Engineer: This site on a DUF306 domain-containing protein from Mesorhizobium mixes small side chains with greasy methionines and charged arginines. A binder has to cover that surface while giving partners to the polar groups it buries. We start from a 78-residue minibinder.

The target sequence is: MFSILLVQAGSKNAEEASGVSLAGTEWRVLELDGKSADTNVTSTLVFDADGAVSGNGGCNAFRGDVDIEGTTMKFGRLASTMMACEDAKSVQEAVFHAALSQTAAYSVQDGNLMLVDAAGKTVARLGAV

The starting binder is: EEKYVSLDDPRIRFPDENGNPVELGFVESEGDEEQTVKEIREFLDWMREQVKNDPKFREKYGKIAKKFEEKFEEYLKQ

This is the structural model for those sequences.
């Protein structure tokens, strides 16, 4: 007996579901999998007006599509340059893309974008730029 | 392994000025050739706009973007 919709407990307000658009916003990674990002590695995510995302994983520029419906969020395949860089950048870049791949939902809290996997675990926390 | 995927076509892969490999690829694989060509074109068009509008992006990626465009055009002409 699965309800057509899961209960939208606690966050039924329109702020992240319908009142606030991510289009045109830019975000910088602050945490991945509960660990602080390396302060010398900048990873970014930009939401475009037409359902595209772009950014930098830490070393390489990337772009692709995102599907956002209400609070659900799913990244499509991301095209990227694949340059070799120093280990700290490559490691953070790999973890960031893994977090994007796992993303099933999002929320915005106090100027932070939280990416959440299908189990409800926060896989990335990003700050507004 | 599954996080980084390059195209099978070697024409979109080349060494940079220091001999380090540079290629265009996909973080997640799975797609047909038509969709892949479309996605590469969209990516390269986006890079061209960034190179035009952002001096820092141009400094870091301008030469690479030009090489990718040349290689992709060669791919399309066959």
């Amino acid at each position: 007996m699965f309800s057509i919709l899961l209960v939208q407990a606690g966050s039924k307000n329109a702020e992240e579901a319908s009142g606030v658009s991510l289009a045109g916003t830019e975000w910088r990674v602050l945490e991945l999998d509960g660990k602080s990002a390396d302060t010398n590695v900048t990873s970014t995510l930009v939401f475009d007006a037409d359902g595209a995302v772009s950014g930098n994983g830490g070393c390489n520029a990337f772009r692709g599509d995102v599907d956002i419906e209400g609070t659900t969020m799913k990244f499509g395949r991301l095209a990227s340059t694949m340059m070799a860089c120093e280990d700290a950048k490559s490691v953070q870049e790999a973890v960031f893309h893994a977090a994007l791949s796992q993303t099933a939902a999002y929320s915005v809290q106090d100027g932070n974008l939280m990416l959440v996997d299908a189990a409800g675990k926060t896989v990335a926390r990003l700050g507004a730029v | 392994e599954e996080k980084y995927v390059s195209l099978d076509d070697p024409r979109i892969r080349f060494p940079d000025e220091n001999g380090n490999p540079v290629e265009l690829g996909f973080v997640e694989s799975e797609g047909d050739e038509e969709q892949t060509v479309k996605e590469i074109r969209e990516f390269l068009d986006w890079m061209r706009e960034q190179v035009k509008n952002d001096p820092k992006f141009r400094e870091k990626y301008g030469k690479i973007a030009k090489k990718f465009e040349e290689k992709f055009e060669e791919y399309l002409k066959q």

How do they fit together?

Analyst: The structures and binding effects here all come from computation, and none is a measurement. The binder's second strand and the loop after it pair with the target's backbone at Leu78, Ser80 and Met82. Its two helices cover the neighboring surface around target Ala61 and Thr81. Each round is compared with the incumbent, the best design so far.

Engineer: What happens with threonine 36 to alanine and phenylalanine 43 to leucine, both in the binder's first helix?

Analyst: Predicted binding is weaker, so the starting design stays. Thr36 hydrogen-bonds to target Arg77, while Phe43 lies across target Ala61, Phe62, Arg63 and the stretch from Ala79 to Thr81. Alanine has no hydroxyl and leucine offers less surface, so either could be responsible. The variant has no reliable placement on the target.

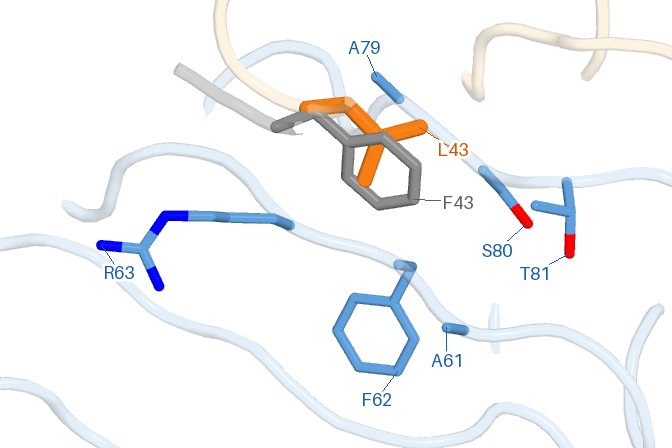
Phenylalanine 43 to leucine, with the old side chain gray, the new one orange, and target residues including Ala61, Arg63 and Thr81 blue. The close-ups each come from a single predicted structure, whose polar contacts are dashed; some don't hold up in repeat predictions, and the text doesn't count them.

Engineer: And tyrosine 61 to leucine, in the second helix?

Analyst: It is predicted to bind far worse and is dropped. Binder Tyr61 hydrogen-bonds to target Asn56 and the Cys59 backbone, and rests against target Ala61 and Met83. Leucine lacks both hydroxyl and ring, and with its pose uncertain, this round cannot say which matters.

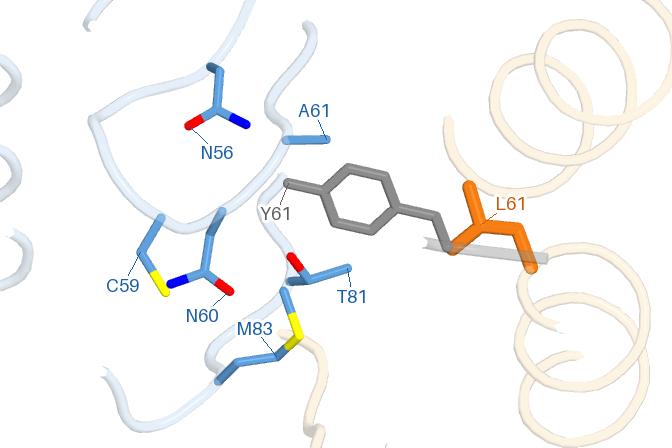
Tyrosine 61 to leucine, beside target Asn56, Cys59, Ala61 and Met83.

Engineer: What about phenylalanine 43 to asparagine?

Analyst: That is predicted to impair binding severely, and Phe43 stays. No dependable pose emerges. A small polar amide is probably a poor substitute for a broad ring covering the target between Ala61 and Thr81.

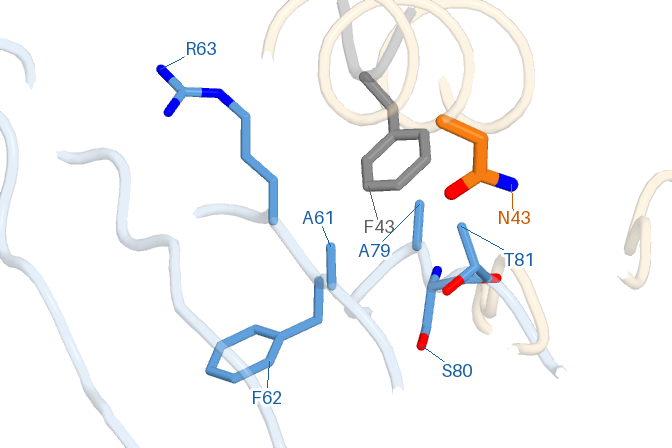
Phenylalanine 43 to asparagine, overlaid on the earlier pose near target Ala61, Ala79 and Thr81.

Engineer: Suppose we combine glycine 31 to serine, in a loop, with tyrosine 61 to histidine.

Analyst: The pair is inferior by the score and is set aside. Gly31 only grazes target Arg77. Histidine keeps a ring at binder position 61, but a smaller, more polar one that may suit target Ala61 and Met83 less well. The pose is unresolved, and the two effects cannot be separated.

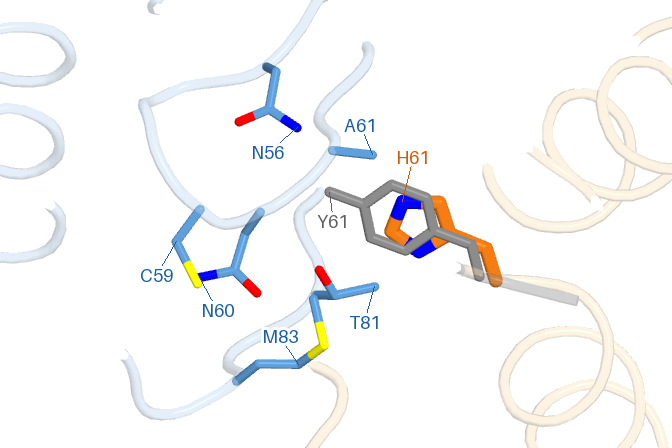
Tyrosine 61 to histidine, with target Asn56, Cys59, Ala61 and Met83.

Engineer: How about glutamate 39 to arginine in the first helix, plus phenylalanine 57 to methionine in the second?

Analyst: Predicted binding is much weaker, and neither is kept. Glu39 forms a salt bridge with target Arg77, and Phe57 leans on target Ala61. Arginine would set one positive charge against another, a plausible cause, though there is no trustworthy pose to inspect.

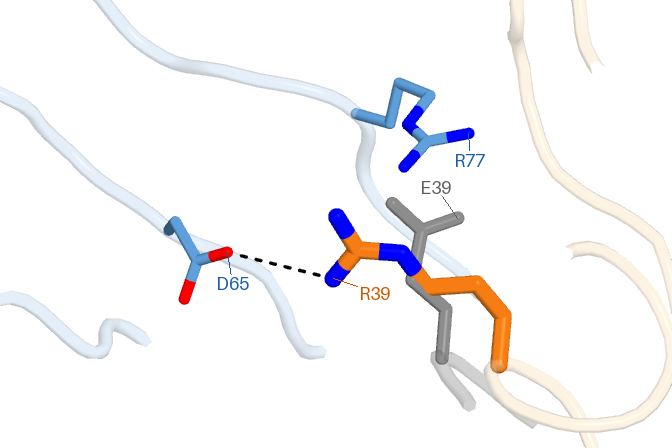
Glutamate 39 to arginine, near target Asp65 and Arg77.

Engineer: And phenylalanine 57 to methionine by itself?

Analyst: It is about level by the score, so the incumbent holds. Met57 makes no lasting target contact. Binder Phe43 also loses target Ala61, Met47 loses Thr81, and Tyr61 loses its bond to Asn56. Since all that is tolerated, the charge reversal at position 39 becomes the likelier cause of the previous result.

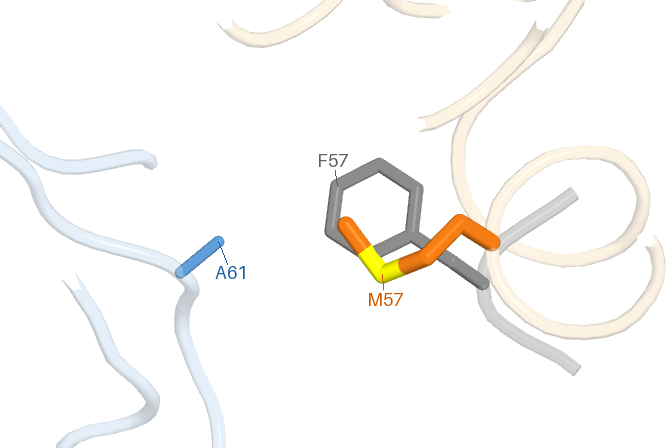
Phenylalanine 57 to methionine, beside target Ala61.

Engineer: What does glutamate 30 to alanine do in the loop?

Analyst: Predicted binding is essentially unchanged, and Glu30 stays. It only brushes target Arg77, and alanine has no persistent contact. The pose moves, but this glutamate's charge appears to contribute little.

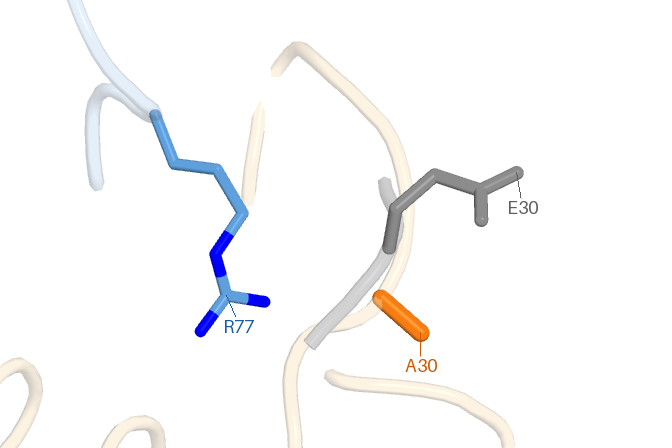
Glutamate 30 to alanine, near target Arg77.

Engineer: Then glutamate 28 to alanine, in that loop, with glutamate 39 to tyrosine?

Analyst: This variant is predicted to bind worse and is discarded. It gives up the side chains that hydrogen-bond to target Ser101 and form the salt bridge with Arg77. Either loss could matter, and the complex is too uncertain to show whether tyrosine offers anything in return.

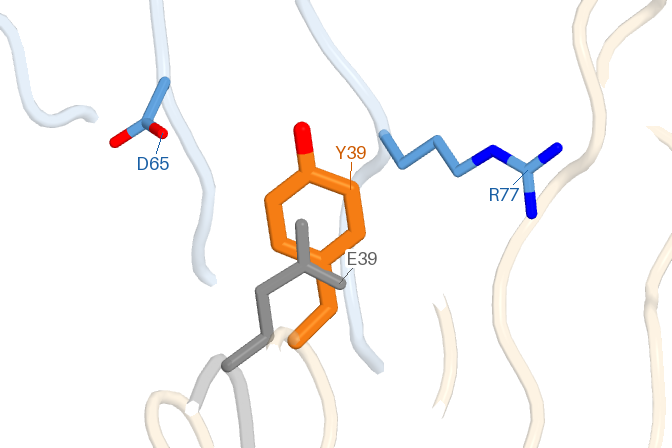
Glutamate 39 to tyrosine, with target Asp65 and Arg77.

Engineer: What of phenylalanine 14 to valine in the first strand, with valine 27 to isoleucine just past the second?

Analyst: Together they are predicted to improve binding, and both enter the incumbent. Position 14 has no regular target contact with either residue. Ile27 keeps valine's backbone bond to target Leu78 and its packing against Leu78 and His97, while binder Ile64 loses touch with target Met83. Isoleucine's extra carbon may fill the space better, but the contacts don't establish that or assign credit.

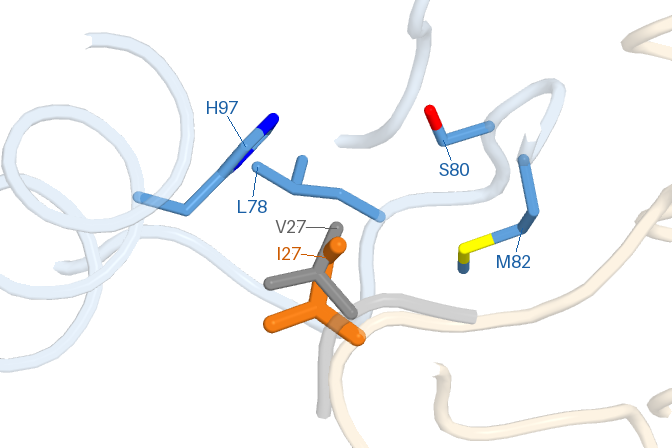
Valine 27 to isoleucine, among target Leu78, Ser80, Met82 and His97.

Engineer: Take glycine 25 to glutamine, in the second strand, with tyrosine 61 to isoleucine.

Analyst: Predicted binding is far weaker, so neither carries forward. Gly25 pairs with the backbone of target Ser80, which glutamine could in principle also do. Isoleucine removes the ring and hydroxyl that meet the target around Ala61. The earlier leucine result makes position 61 the suspect, but without a credible pose that remains an inference.

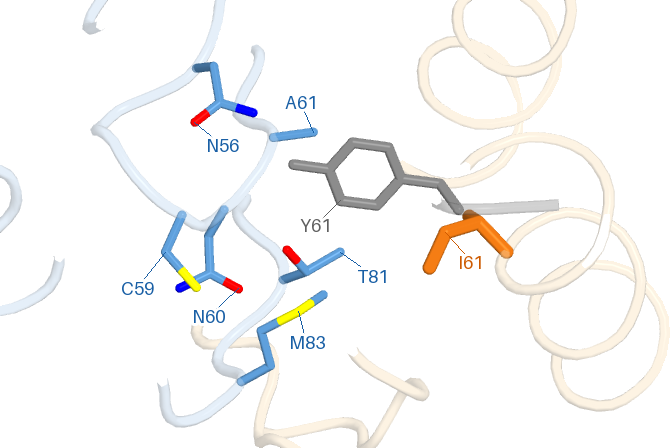
Tyrosine 61 to isoleucine, superimposed on the earlier pose by target Asn56, Ala61 and Met83.

Engineer: How do aspartate 9 to lysine, in a loop, and glutamate 23 to tyrosine, in the second strand, fare?

Analyst: The combination is superior by the score and becomes the incumbent. Position 9 has no stable target contact before or after. In the outgoing incumbent, Glu23 holds target Met82 only through the backbone. Tyr23 keeps that bond and adds side-chain packing. Aromatic rings suit methionine, which may explain the gain, although Lys9 could contribute.

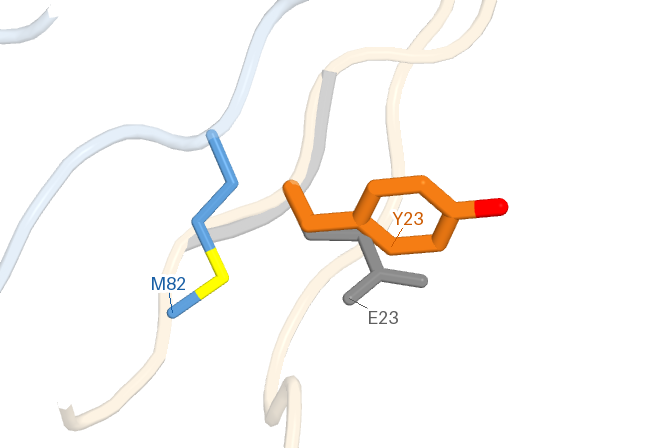
Glutamate 23 to tyrosine, beside target Met82.

Engineer: And tyrosine 61 to phenylalanine?

Analyst: It is predicted to bind better, and Phe61 is adopted. The hydrogen bonds to target Asn56 and the backbone of Cys59 and Ala61 disappear. The ring still meets target Ala61 and Met83, and now Asn60 and Thr81 as well. Taken with leucine, isoleucine and histidine, this suggests the site wants a broad, nonpolar ring. The hydroxyl's bonds may not repay the cost of taking it out of water.

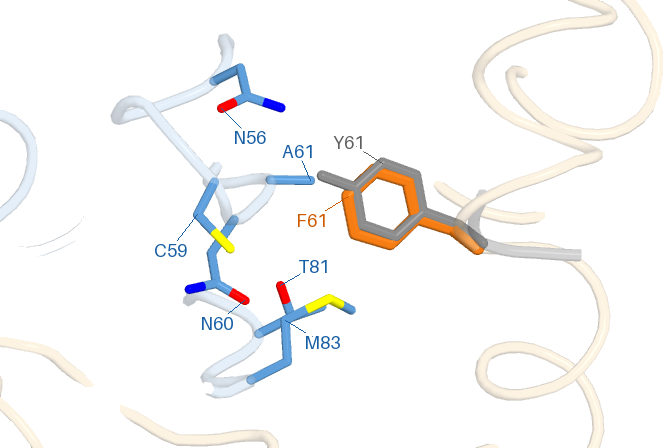
Tyrosine 61 to phenylalanine, among target Asn60, Ala61, Thr81 and Met83.

Engineer: What comes of valine 5 to methionine, in a loop, with tyrosine 23 to leucine?

Analyst: They are predicted to impair binding, and the incumbent stands. Leu23 retains both backbone bonding and packing with target Met82. Met5 reaches Met82 too, which valine does not, while binder Met47 loses target Thr81. That loss or the missing ring could be the cost, but the contacts give no clear answer.

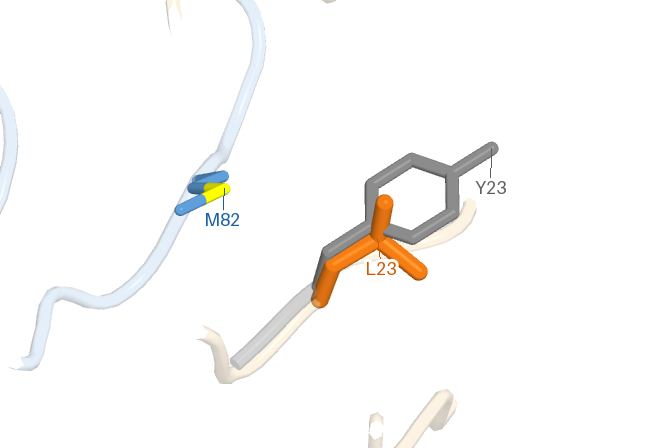
Tyrosine 23 to leucine, next to target Met82.

Engineer: What about phenylalanine 68 to tyrosine, in the second helix?

Analyst: It is far inferior by the score, so Phe68 remains. By this stage phenylalanine only skims target Thr81, whereas tyrosine packs against it, so the contacts don't explain the drop. The hydroxyl may be buried without a partner, or may disturb the binder's own packing.

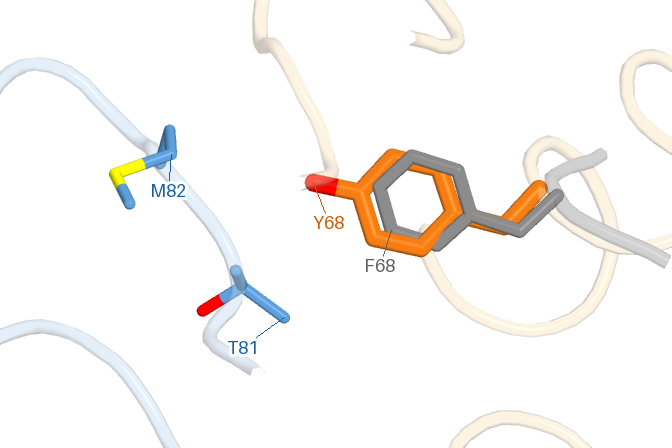
Phenylalanine 68 to tyrosine, with target Thr81 and Met82.

Engineer: And lysine 3 to histidine, near the amino terminus?

Analyst: Predicted binding is much the same, and the replacement is not taken up. Lys3 has no consistent target contact, and histidine just grazes target Ala94, which suggests a peripheral position.

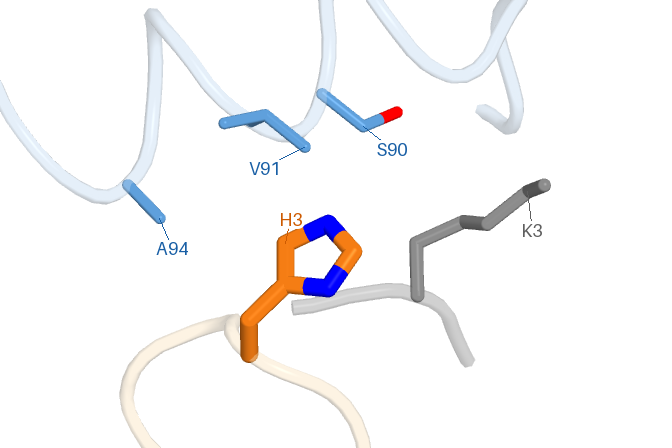
Lysine 3 to histidine, with the old binder overlaid on the new pose near target Ser90, Val91 and Ala94.

Engineer: Consider phenylalanine 57 to tyrosine together with phenylalanine 68 to tyrosine.

Analyst: The pair is predicted to bind much worse and is dropped. Position 57 goes from packing on target Ala61 to lightly touching Gly55 and Ala61. Tyr68 again meets target Thr81, and binder Glu30 loses a backbone hydrogen bond to Arg77. Tyr68 alone brings a large decline, so this says little about Tyr57.

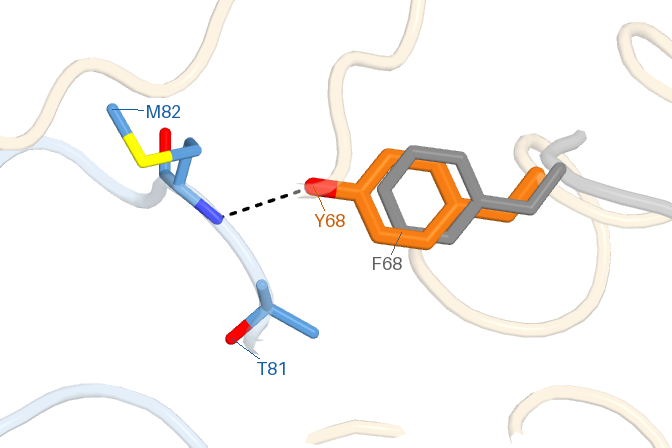
Phenylalanine 68 to tyrosine, beside target Thr81 and Met82.

Engineer: What does serine 29 to glycine do, in the loop after the second strand?

Analyst: Predicted binding is stronger, and Gly29 joins the incumbent. Both residues make only glancing contact with target Arg77. Binder Glu39 gains packing against that arginine, while Glu30 gives up its backbone bond to it. Glycine's wider range of backbone angles may let the loop settle more comfortably.

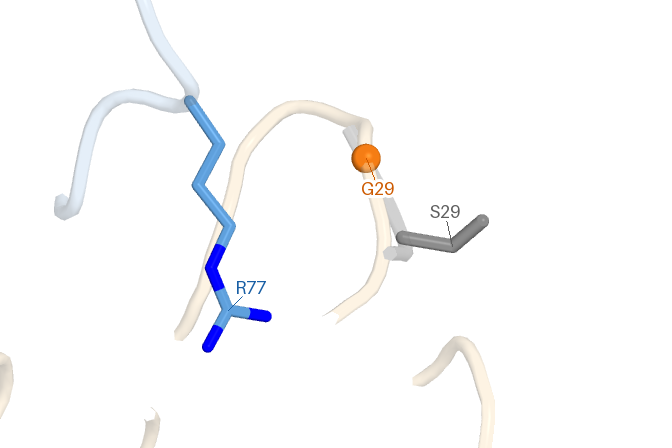
Serine 29 to glycine, near target Arg77.

Engineer: And aspartate 8 to glutamate, in a loop, with glycine 25 to lysine?

Analyst: The result is about even by the score, and neither is kept. Position 8 makes no sustained target contact either way. Lys25 preserves the backbone bond to target Ser80 and adds packing on Met82. Position 25 evidently has room for a side chain, which further implicates isoleucine 61 in the earlier pairing with glutamine 25.

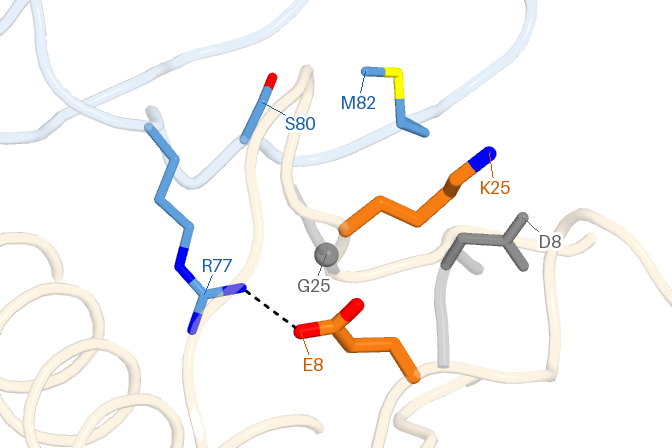
Glycine 25 to lysine and aspartate 8 to glutamate, with target Arg77, Ser80 and Met82.

Engineer: Which design comes out best overall?

Analyst: The one carrying Lys9, Val14, Tyr23, Ile27, Gly29 and Phe61. It is predicted to bind far better than the start, and its interface is modelled with confidence.

Its sequence is: EEKYVSLDKPRIRVPDENGNPVYLGFIEGEGDEEQTVKEIREFLDWMREQVKNDPKFREKFGKIAKKFEEKFEEYLKQ

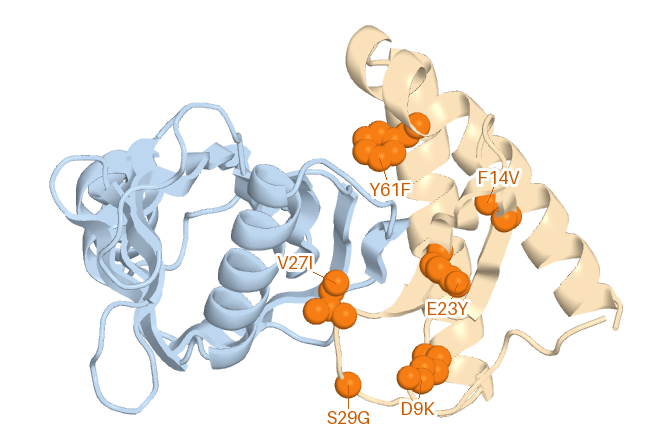
The final complex, with the target pale blue, the binder pale orange, and side chains that differ from the start as orange spheres.

Engineer: So what does this target want from a binder?

Analyst: The predictions favor backbone pairing from binder positions 23, 25 and 27 to target Met82, Ser80 and Leu78. Tyrosine at 23 and isoleucine at 27 suit that arrangement, though each arrives alongside another replacement. Glycine is preferred to serine at 29.

On the helices, they favor nonpolar aromatic rings at 43 and 61 over the patch around target Ala61 and Thr81. Binder Trp46 and Met47 extend that cover, and Val22 and Phe26 pack from the strand, but all are untested. At the polar rim, the favored design keeps Glu39 and Thr36 against target Arg77, and Glu28 against Ser101.

They disfavor smaller or polar side chains at 43, aliphatic ones at 61, tyrosine at 68 and probably a positive charge at 39. An added contact or hydrogen bond does not guarantee better predicted binding, as the tyrosines at 61 and 68 show.